Engineer: The target is a glycopeptide from Agaricomycetes, possibly just one domain of it: MILHFSIACYRNRPVYERYRDRSVSAEAVASFSTVKFAMHFALASVLFAAANAESHTVHFTNLCPQGGTPTLVQAGNILSTGEDFTSNGPLTSFIAYLQLGGCGLNGEGCTLVEGDLTNEGNSAADISLVPPHVFSVTSGFGYFNGCDGTGEDCTSADCPGAFTDATNGAIVSCTAPNVDLAITFCD

The starting design is a 66-residue helical minibinder: NLEEMKKKFDELIEFLLKGPKEKLEKINLAPFKLLFIKESGMRLSTPEFEEIAKEAYKKFKEKVAQ

The two are predicted to dock like this:
């Protein structure tokens, strides 16, 4: 009936639920259709959840002796400061960096990990030093829950796999559905 | 804005088409989007961006197939 959850996604509010309140009309409808449609809604809910169970987890490992805060950002929103983040659906156009006090919100001034995790085609990730990003800490990533062991690990400032302009560097792809990404600093 | 984004996607396509065909055939949608972000500096995660990116990617693959 009402796509209550799309409000959270499309109205600048992340989430769907929250209709703790249902309307008074819902009470009337529930009394007439409960017996017949309760089973259909229950079955549809189970099938719908199973069919839309795309998820991706980003995991951080910070090995830097100076500490710092792993930071995951998407569209200007901080999604994690070191904790695992699990998406409900694709995790598109995200970035990550280690905050030591010198990074802008979008990783300006820092080594950047960027990625796009999706079941529609290939997931992809890379390491970027393209201005305004500059080397800050050694960084790497690896896929898990699919494409295990595939990734990029920059162990020095002169990493051939890292982009220094849009034409030089390596994008690492993975076709596995629901793949997860591990991001490591100072490895 | 959306019109600037479409223009920058066209610029990316023209730039990529200068490369060797066998490399271009391996570029899928997610890598294509990551290259756009690096080239343009635009970091949008909105339904409009995703639709424009898919449209531009389709155009790119058609041109690679020529």
């Amino acid at each position: 009936m009402i796509l209550h959850f799309s409000i959270a996604c499309y109205r600048n509010r992340p989430v769907y639920e929250r209709y703790r309140d249902r309307s008074v009309s819902a009470e009337a409808v529930a009394s007439f259709s409960t017996v017949k449609f309760a089973m259909h809604f229950a079955l549809a809910s189970v099938l719908f959840a199973a069919a839309n169970a795309e998820s991706h987890t980003v995991h951080f490992t910070n090995l830097c002796p100076q500490g710092g805060t792993p930071t995951l950002v998407q569209a200007g929103n901080i999604l994690s400061t070191g904790e695992d983040f699990t998406s409900n659906g694709p995790l598109t156009s995200f970035i990550a960096y280690l905050q030591l006090g010198g990074c802008g919100l979008n990783g300006e001034g820092c080594t950047l990990v960027e990625g796009d995790l999706t079941n529609e085609g290939n997931s992809a990730a890379d390491i970027s030093l393209v201005p305004p990003h500059v080397f800050s800490v050694t960084s790497g990533f690896g896929y898990f829950n699919g494409c295990d062991g595939t990734g990029e690990d920059c162990t020095s400032a002169d990493c051939p796999g890292a982009f220094t302009d849009a034409t030089n560097g390596a994008i690492v792809s993975c076709t596995a559905p629901n793949v997860d990404l591990a991001i490591t600093f100072c490895d | 804005n959306l019109e600037e984004m479409k223009k920058k996607f066209d610029e990316l396509i023209e730039f990529l088409l200068k490369g060797p065909k066998e490399k271009l055939e391996k570029i899928n949608l997610a890598p294509f989007k990551l290259l756009f972000i690096k080239e343009s500096g635009m970091r949008l995660s909105t339904p409009e961006f995703e639709e424009i990116a898919k449209e531009a990617y389709k155009k790119f693959k058609e041109k690679v197939a020529q």

How does it sit on the target?

Analyst: Every structure and binding effect discussed here is computed rather than measured. The binder's third helix lies across the target's strands. Its A30 touches target D116 and S123, while P31, L34 and L35 cover a patch around target A124 and I171. Binder K33 forms a salt bridge with target D116, K38 with E114 and D126, and R43, in the following loop, with E114. The binder's first and fourth helices add contacts at the edges.

Engineer: Consider K38→E with P47→I in the binder. Does the pair raise, lower or preserve binding?

Analyst: It lowers predicted binding, and the starting design stays. Binder K38 pairs with target E114 and D126 and lies against F163, whereas P47, in the fourth helix, has no consistent contact. The variant has no reliable placement, so its contacts are unknown. A negative charge beside those acids is the likely problem, though losing the proline could also matter.

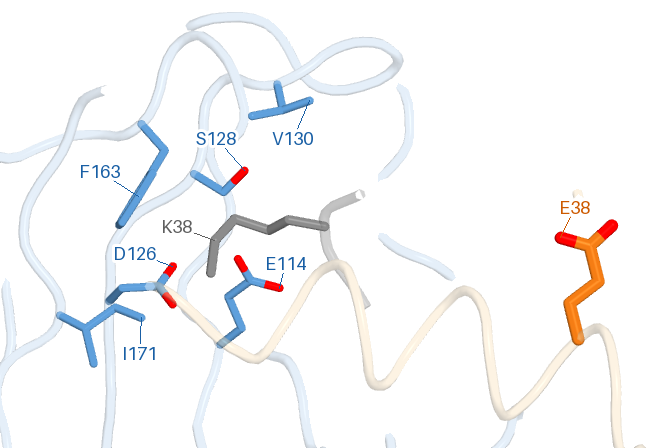
Binder K38→E near target E114, D126 and F163, overlaid on the earlier pose, with the old side chain gray, the new one orange and target residues blue. These views use one predicted model apiece and draw its polar contacts as dashes; the text goes by what most predictions agree on, which may be fewer bonds.

Engineer: Do K38→Q and S45→L make this a better binder?

Analyst: No, a worse one in the prediction, so neither is kept. Glutamine cannot form lysine's salt bridges, and leucine lacks the hydroxyl with which the binder's loop residue S45 hydrogen-bonds to target T92. Either loss could explain why this variant has no dependable pose.

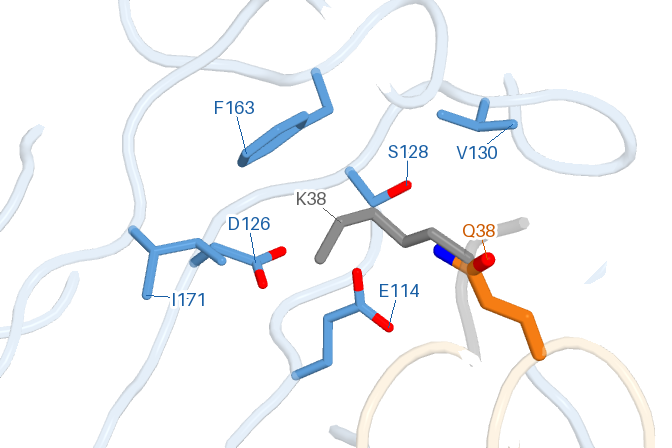
Binder K38→Q overlaid on the earlier pose, near target E114, D126 and F163.

Engineer: Classify the effect of E39→G with K54→V on affinity: enhancing, neutral or detrimental?

Analyst: Detrimental, as modelled, and the starting design remains the best so far. Binder E39 rests on target A166, and K54, in the fourth helix, pairs with target E120. Glycine may loosen the third helix, and valine gives up the charge. With the variant's position uncertain, the blame can't be divided.

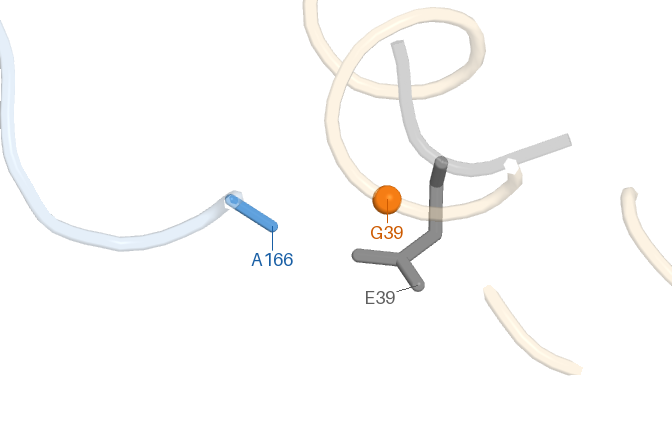
Binder E39→G beside target A166.

Engineer: I'm worried that A30→S with E39→F might wreck binding. Should I be?

Analyst: No, predicted binding improves greatly, and both edits carry forward. Like the alanine, binder S30 sits against target D116, but its hydroxyl adds hydrogen bonds to D116 and the backbone of target N122. Binder F39 only grazes target A166. Elsewhere, binder R43 loses its hydrogen bond to target H133, and S45 leaves target Q74 and T92. The serine's new bonds are the most visible explanation, but removing an acid near an acidic surface could help too.

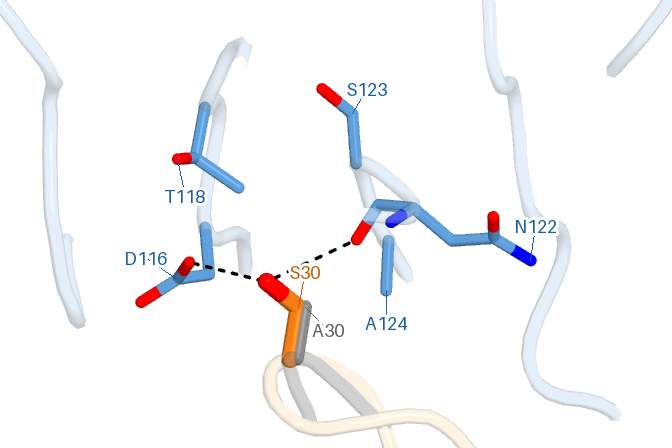
Binder A30→S among target D116, N122 and S123.

Engineer: Would R43→M with S45→D likely compromise the binder's hold?

Analyst: Yes, the predicted hold is much weaker, and both are dropped. In the best design so far, binder R43 lies on target I95 and N106 and pairs with E114, while S45 merely brushes target A75, T92 and S93. The variant can't be placed with confidence. Removing a positive charge and adding a negative one plausibly makes this loop a poor match for the area around E114.

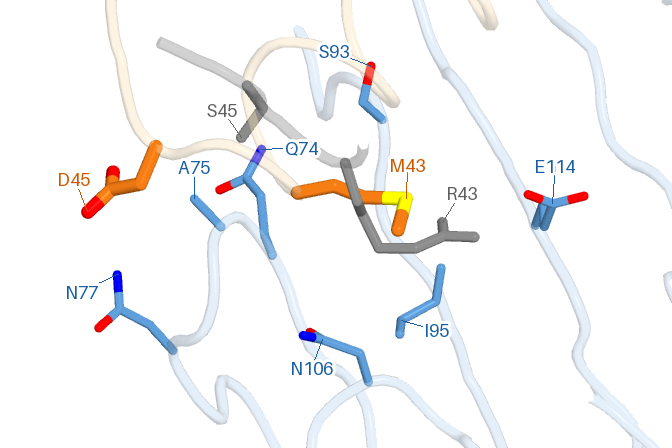
Binder R43→M and S45→D overlaid on the earlier pose, near target A75, S93, I95, N106 and E114.

Engineer: State whether I37→K is favourable or unfavourable for binding.

Analyst: Neither; it looks neutral in the prediction and isn't adopted. At this third-helix position, both isoleucine and lysine only skim target S93 and E114, so the added charge finds no firm partner. Binder K38 gains contact with target V130 and E50 hydrogen-bonds to target S93, but binder R43 loses its salt bridge to E114.

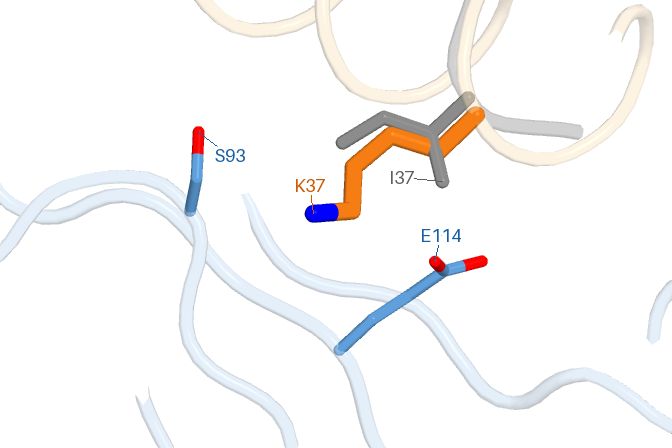
Binder I37→K near target S93 and E114.

Engineer: Consider S30→F with L34→F. Is binding raised, lowered or preserved?

Analyst: Sharply lowered, by the prediction, so both are discarded. Binder S30 hydrogen-bonds to target D116 and N122, and L34 fits against target G115, A124, A125 and I171. No trustworthy pose emerges with the rings. Phenylalanine cannot replace the serine's bonds, and the extra bulk may hold the helix away from the strands.

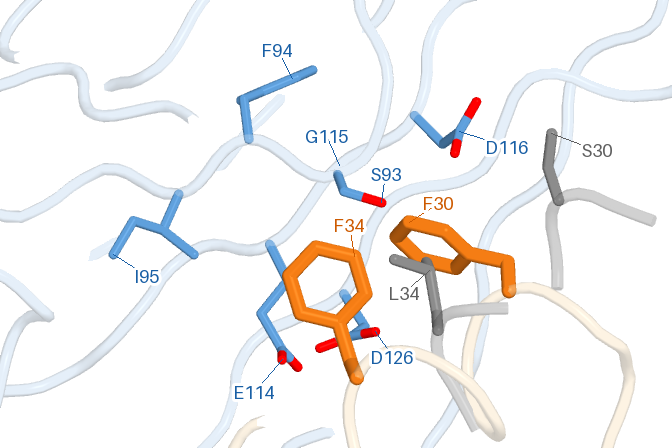
Binder S30→F and L34→F, with target I95, E114, G115, D116 and D126.

Engineer: Do N28→Y and F49→M make this a better binder?

Analyst: Yes, a far better one as computed, and this becomes the best design so far. In the loop before the third helix, binder N28 touches and hydrogen-bonds to target N122; tyrosine keeps only the packing. In the fourth helix, F49 grazes target S93, and methionine makes no lasting contact. The K38 contact with target V130 and the E50 bond to target S93 appear again, but they also accompanied the neutral I37→K. The contacts don't explain a gain this large, and neither edit can claim it alone.

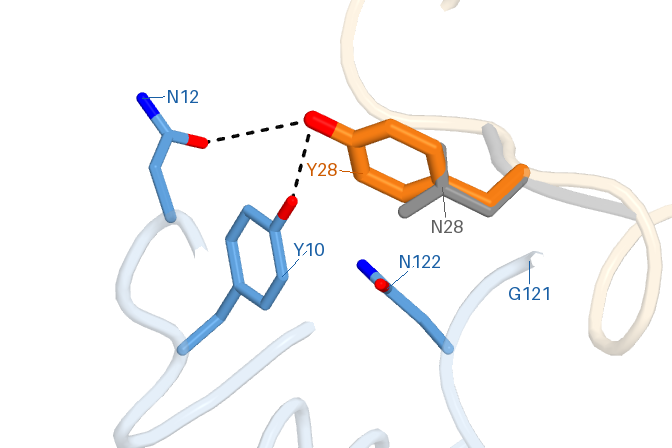
Binder N28→Y near target Y10, N12, G121 and N122, with the old binder overlaid on the new pose.

Engineer: Classify K38→R with E50→D: enhancing, neutral or detrimental to affinity?

Analyst: Strongly detrimental in the prediction, and neither is retained. Binder K38 pairs with target E114 and D126 while lying against V130, F163 and A166. Binder E50 hydrogen-bonds to target S93, close to the like-charged D116. Both edits preserve charge, yet the variant finds no convincing pose. Arginine's broad tip may not fit, or aspartate may be too short to reach S93.

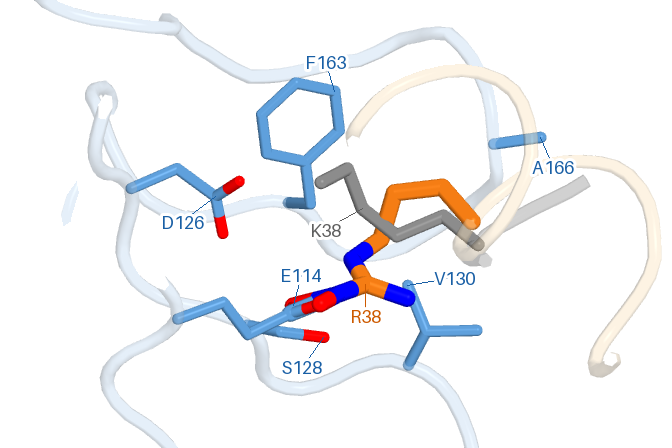
Binder K38→R among target E114, D126, V130, F163 and A166.

Engineer: Should I worry that L34→W with K38→G will wreck binding?

Analyst: Yes, binding is predicted to worsen severely, so the best design so far stands. Tryptophan probably overfills the space binder L34 occupies against target G115, A124, A125 and I171. Glycine removes K38's salt bridges and packing and may weaken the helix. The variant's placement is unresolved, so these are inferences from the old contacts.

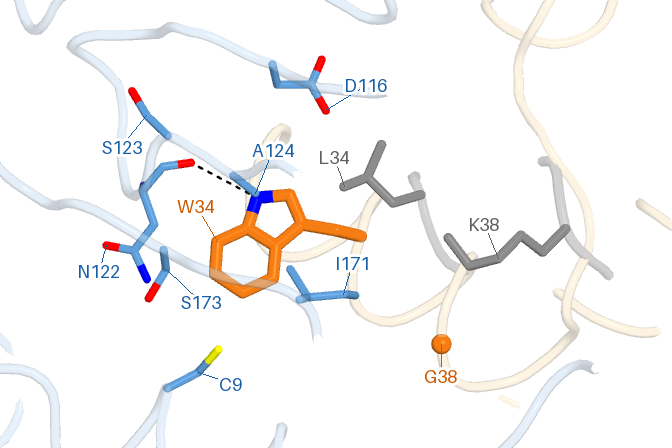
Binder L34→W and K38→G, with target D116, S123, A124 and I171.

Engineer: Would S30→M with S45→Y likely compromise the hold?

Analyst: Yes, the modelled hold weakens, and both are left behind. Binder M30 lies against target D116 and T118 but loses the serine's hydrogen bonds to D116 and the N122 backbone. Binder Y45 touches target A75, just as S45 does. That points toward position 30, although the edits aren't separated.

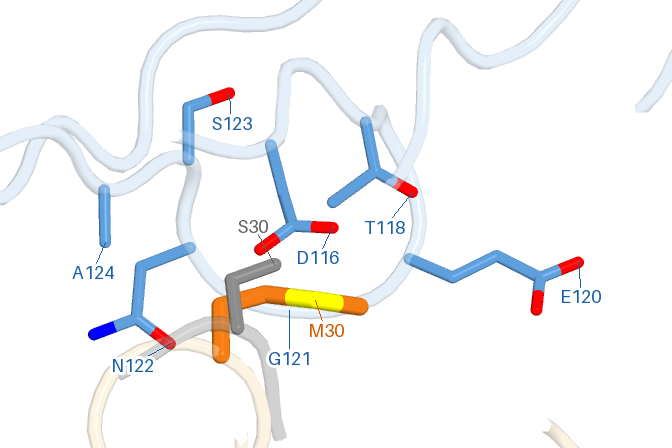
Binder S30→M near target D116, T118 and N122.

Engineer: State whether P31→E is favourable or unfavourable.

Analyst: Favourable for predicted binding, and it joins the best design so far. Binder P31, early in the third helix, rests on target A124 and I171. Glutamate keeps those contacts, extends to target I7 and N122, and hydrogen-bonds to N122 and S173. Its carbon chain seems to suit the nonpolar patch while its tip reaches polar partners. Binder K23, in the second helix, also gains a hydrogen bond to the backbone of target L3.

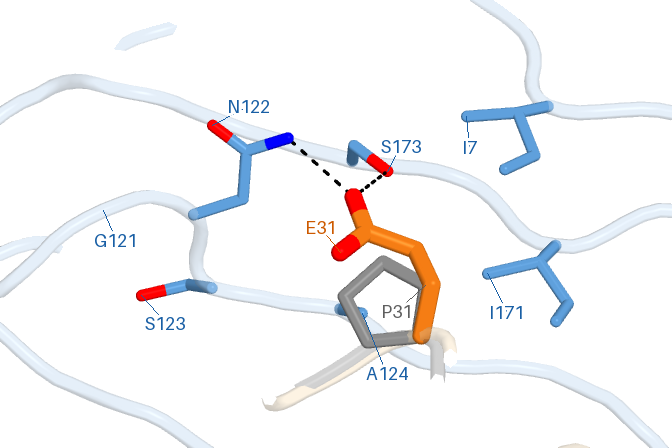
Binder P31→E among target I7, N122, A124, I171 and S173.

Engineer: Consider F15→M with E31→D. Do they raise, lower or preserve binding?

Analyst: They lower it in the prediction and aren't kept. Binder D31 still hydrogen-bonds to target N122 and S173 and touches I171, but it no longer packs against I7, N122 or A124. In the first helix, F15 covers target M1, L3 and T167, whereas methionine keeps only T167. Binder L16 also leaves target F5, and K23 loses its bonds to the backbone of target L3 and F5. Lost packing at either edited site could be responsible.

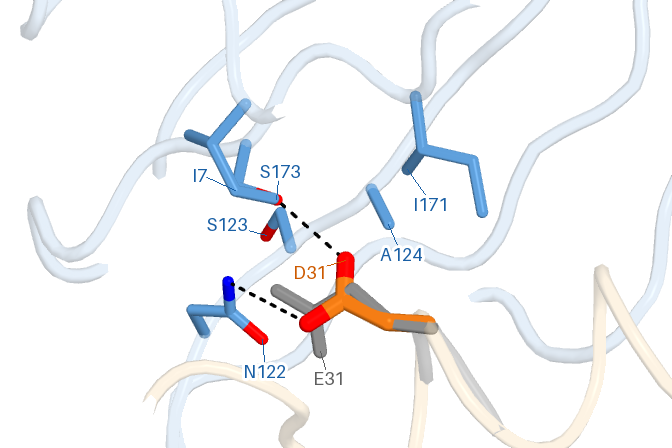
Binder E31→D near target I7, N122, A124, I171 and S173.

Engineer: Does S30→N make this a better binder?

Analyst: No, it is predicted to be worse, so serine stays. Asparagine still touches target D116 and bonds to the N122 backbone, but the hydrogen bond to D116 disappears. Binder F15 and K23 also lose contact with target L3, and L16 with target F5. This lone edit suggests that polarity isn't enough: serine's small size and hydroxyl placement seem to matter.

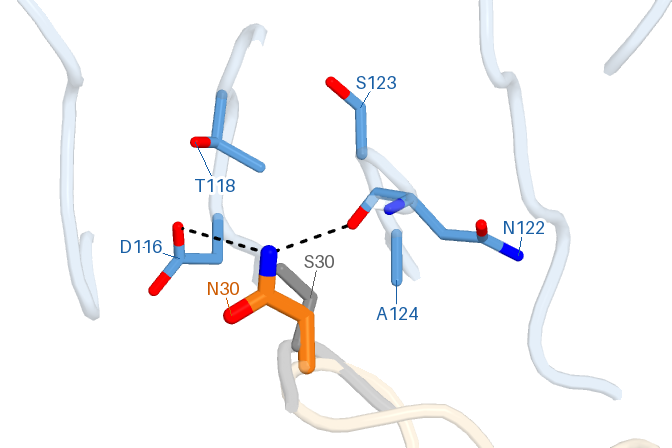
Binder S30→N near target D116, T118 and N122.

Engineer: Classify the effect of E31→W on affinity: enhancing, neutral or detrimental?

Analyst: Very detrimental, as computed, so glutamate stays. Tryptophan keeps only the contact with target I171, giving up I7, A124 and the hydrogen bonds to N122 and S173. Binder Y28 picks up target A124 and S173, but F15, L16 and K23 lose contacts with target L3 or F5. The large ring probably shifts how the binder sits.

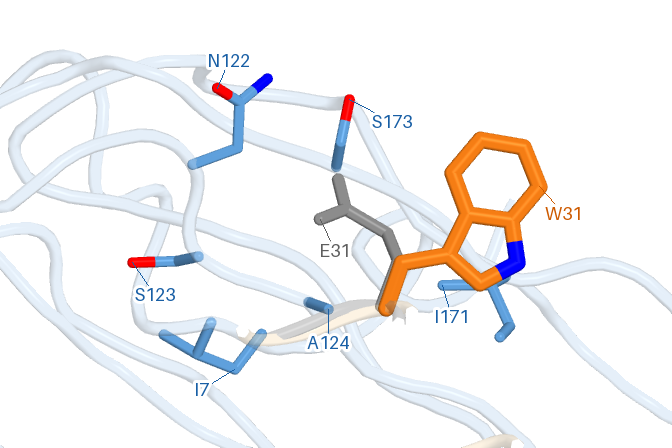
Binder E31→W near target I7, N122, A124, I171 and S173.

Engineer: Which design comes out best overall?

Analyst: The one carrying N28→Y, A30→S, P31→E, E39→F and F49→M. It has a confidently modelled interface and is predicted to bind far better than the start.

Its sequence is: NLEEMKKKFDELIEFLLKGPKEKLEKIYLSEFKLLFIKFSGMRLSTPEMEEIAKEAYKKFKEKVAQ

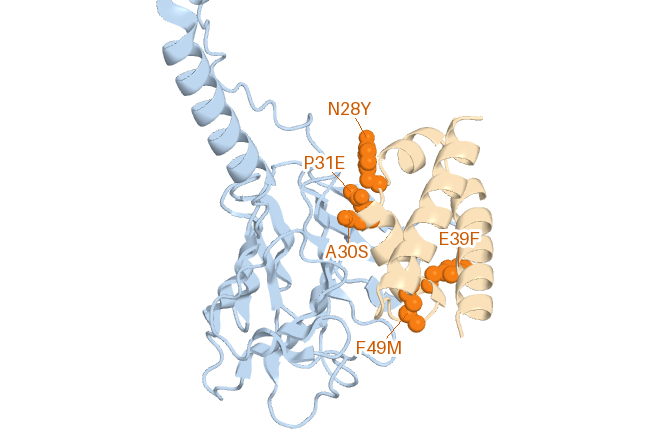
The whole final complex, with the target pale blue, the binder pale orange and side chains that differ from the start shown as orange spheres.

Engineer: So what does this target want from a binder?

Analyst: The predictions favour a helix fitted closely against its strands. Binder position 30 suits a small hydroxyl that bonds to target D116 and the N122 backbone. Position 31 suits glutamate, long enough to cover target A124 and I171 while bonding to N122 and S173. Leucines at 34 and 35 supply the nonpolar packing.

Positive charges meet the target's acids: binder K33 at D116, K38 at E114 and D126, and R43 at E114. Binder F15, L16, K23 and I27 engage the target's N-terminal stretch around L3 and F5. The binder's Y28, F39 and M49 arrive in favourable pairs, but their individual worth is unknown.

The predictions argue against larger side chains at binder position 30 and tryptophan at 31. They also discourage aromatic rings at 34, replacing K38 and making the 43–45 loop more negative, though that evidence comes only from paired edits.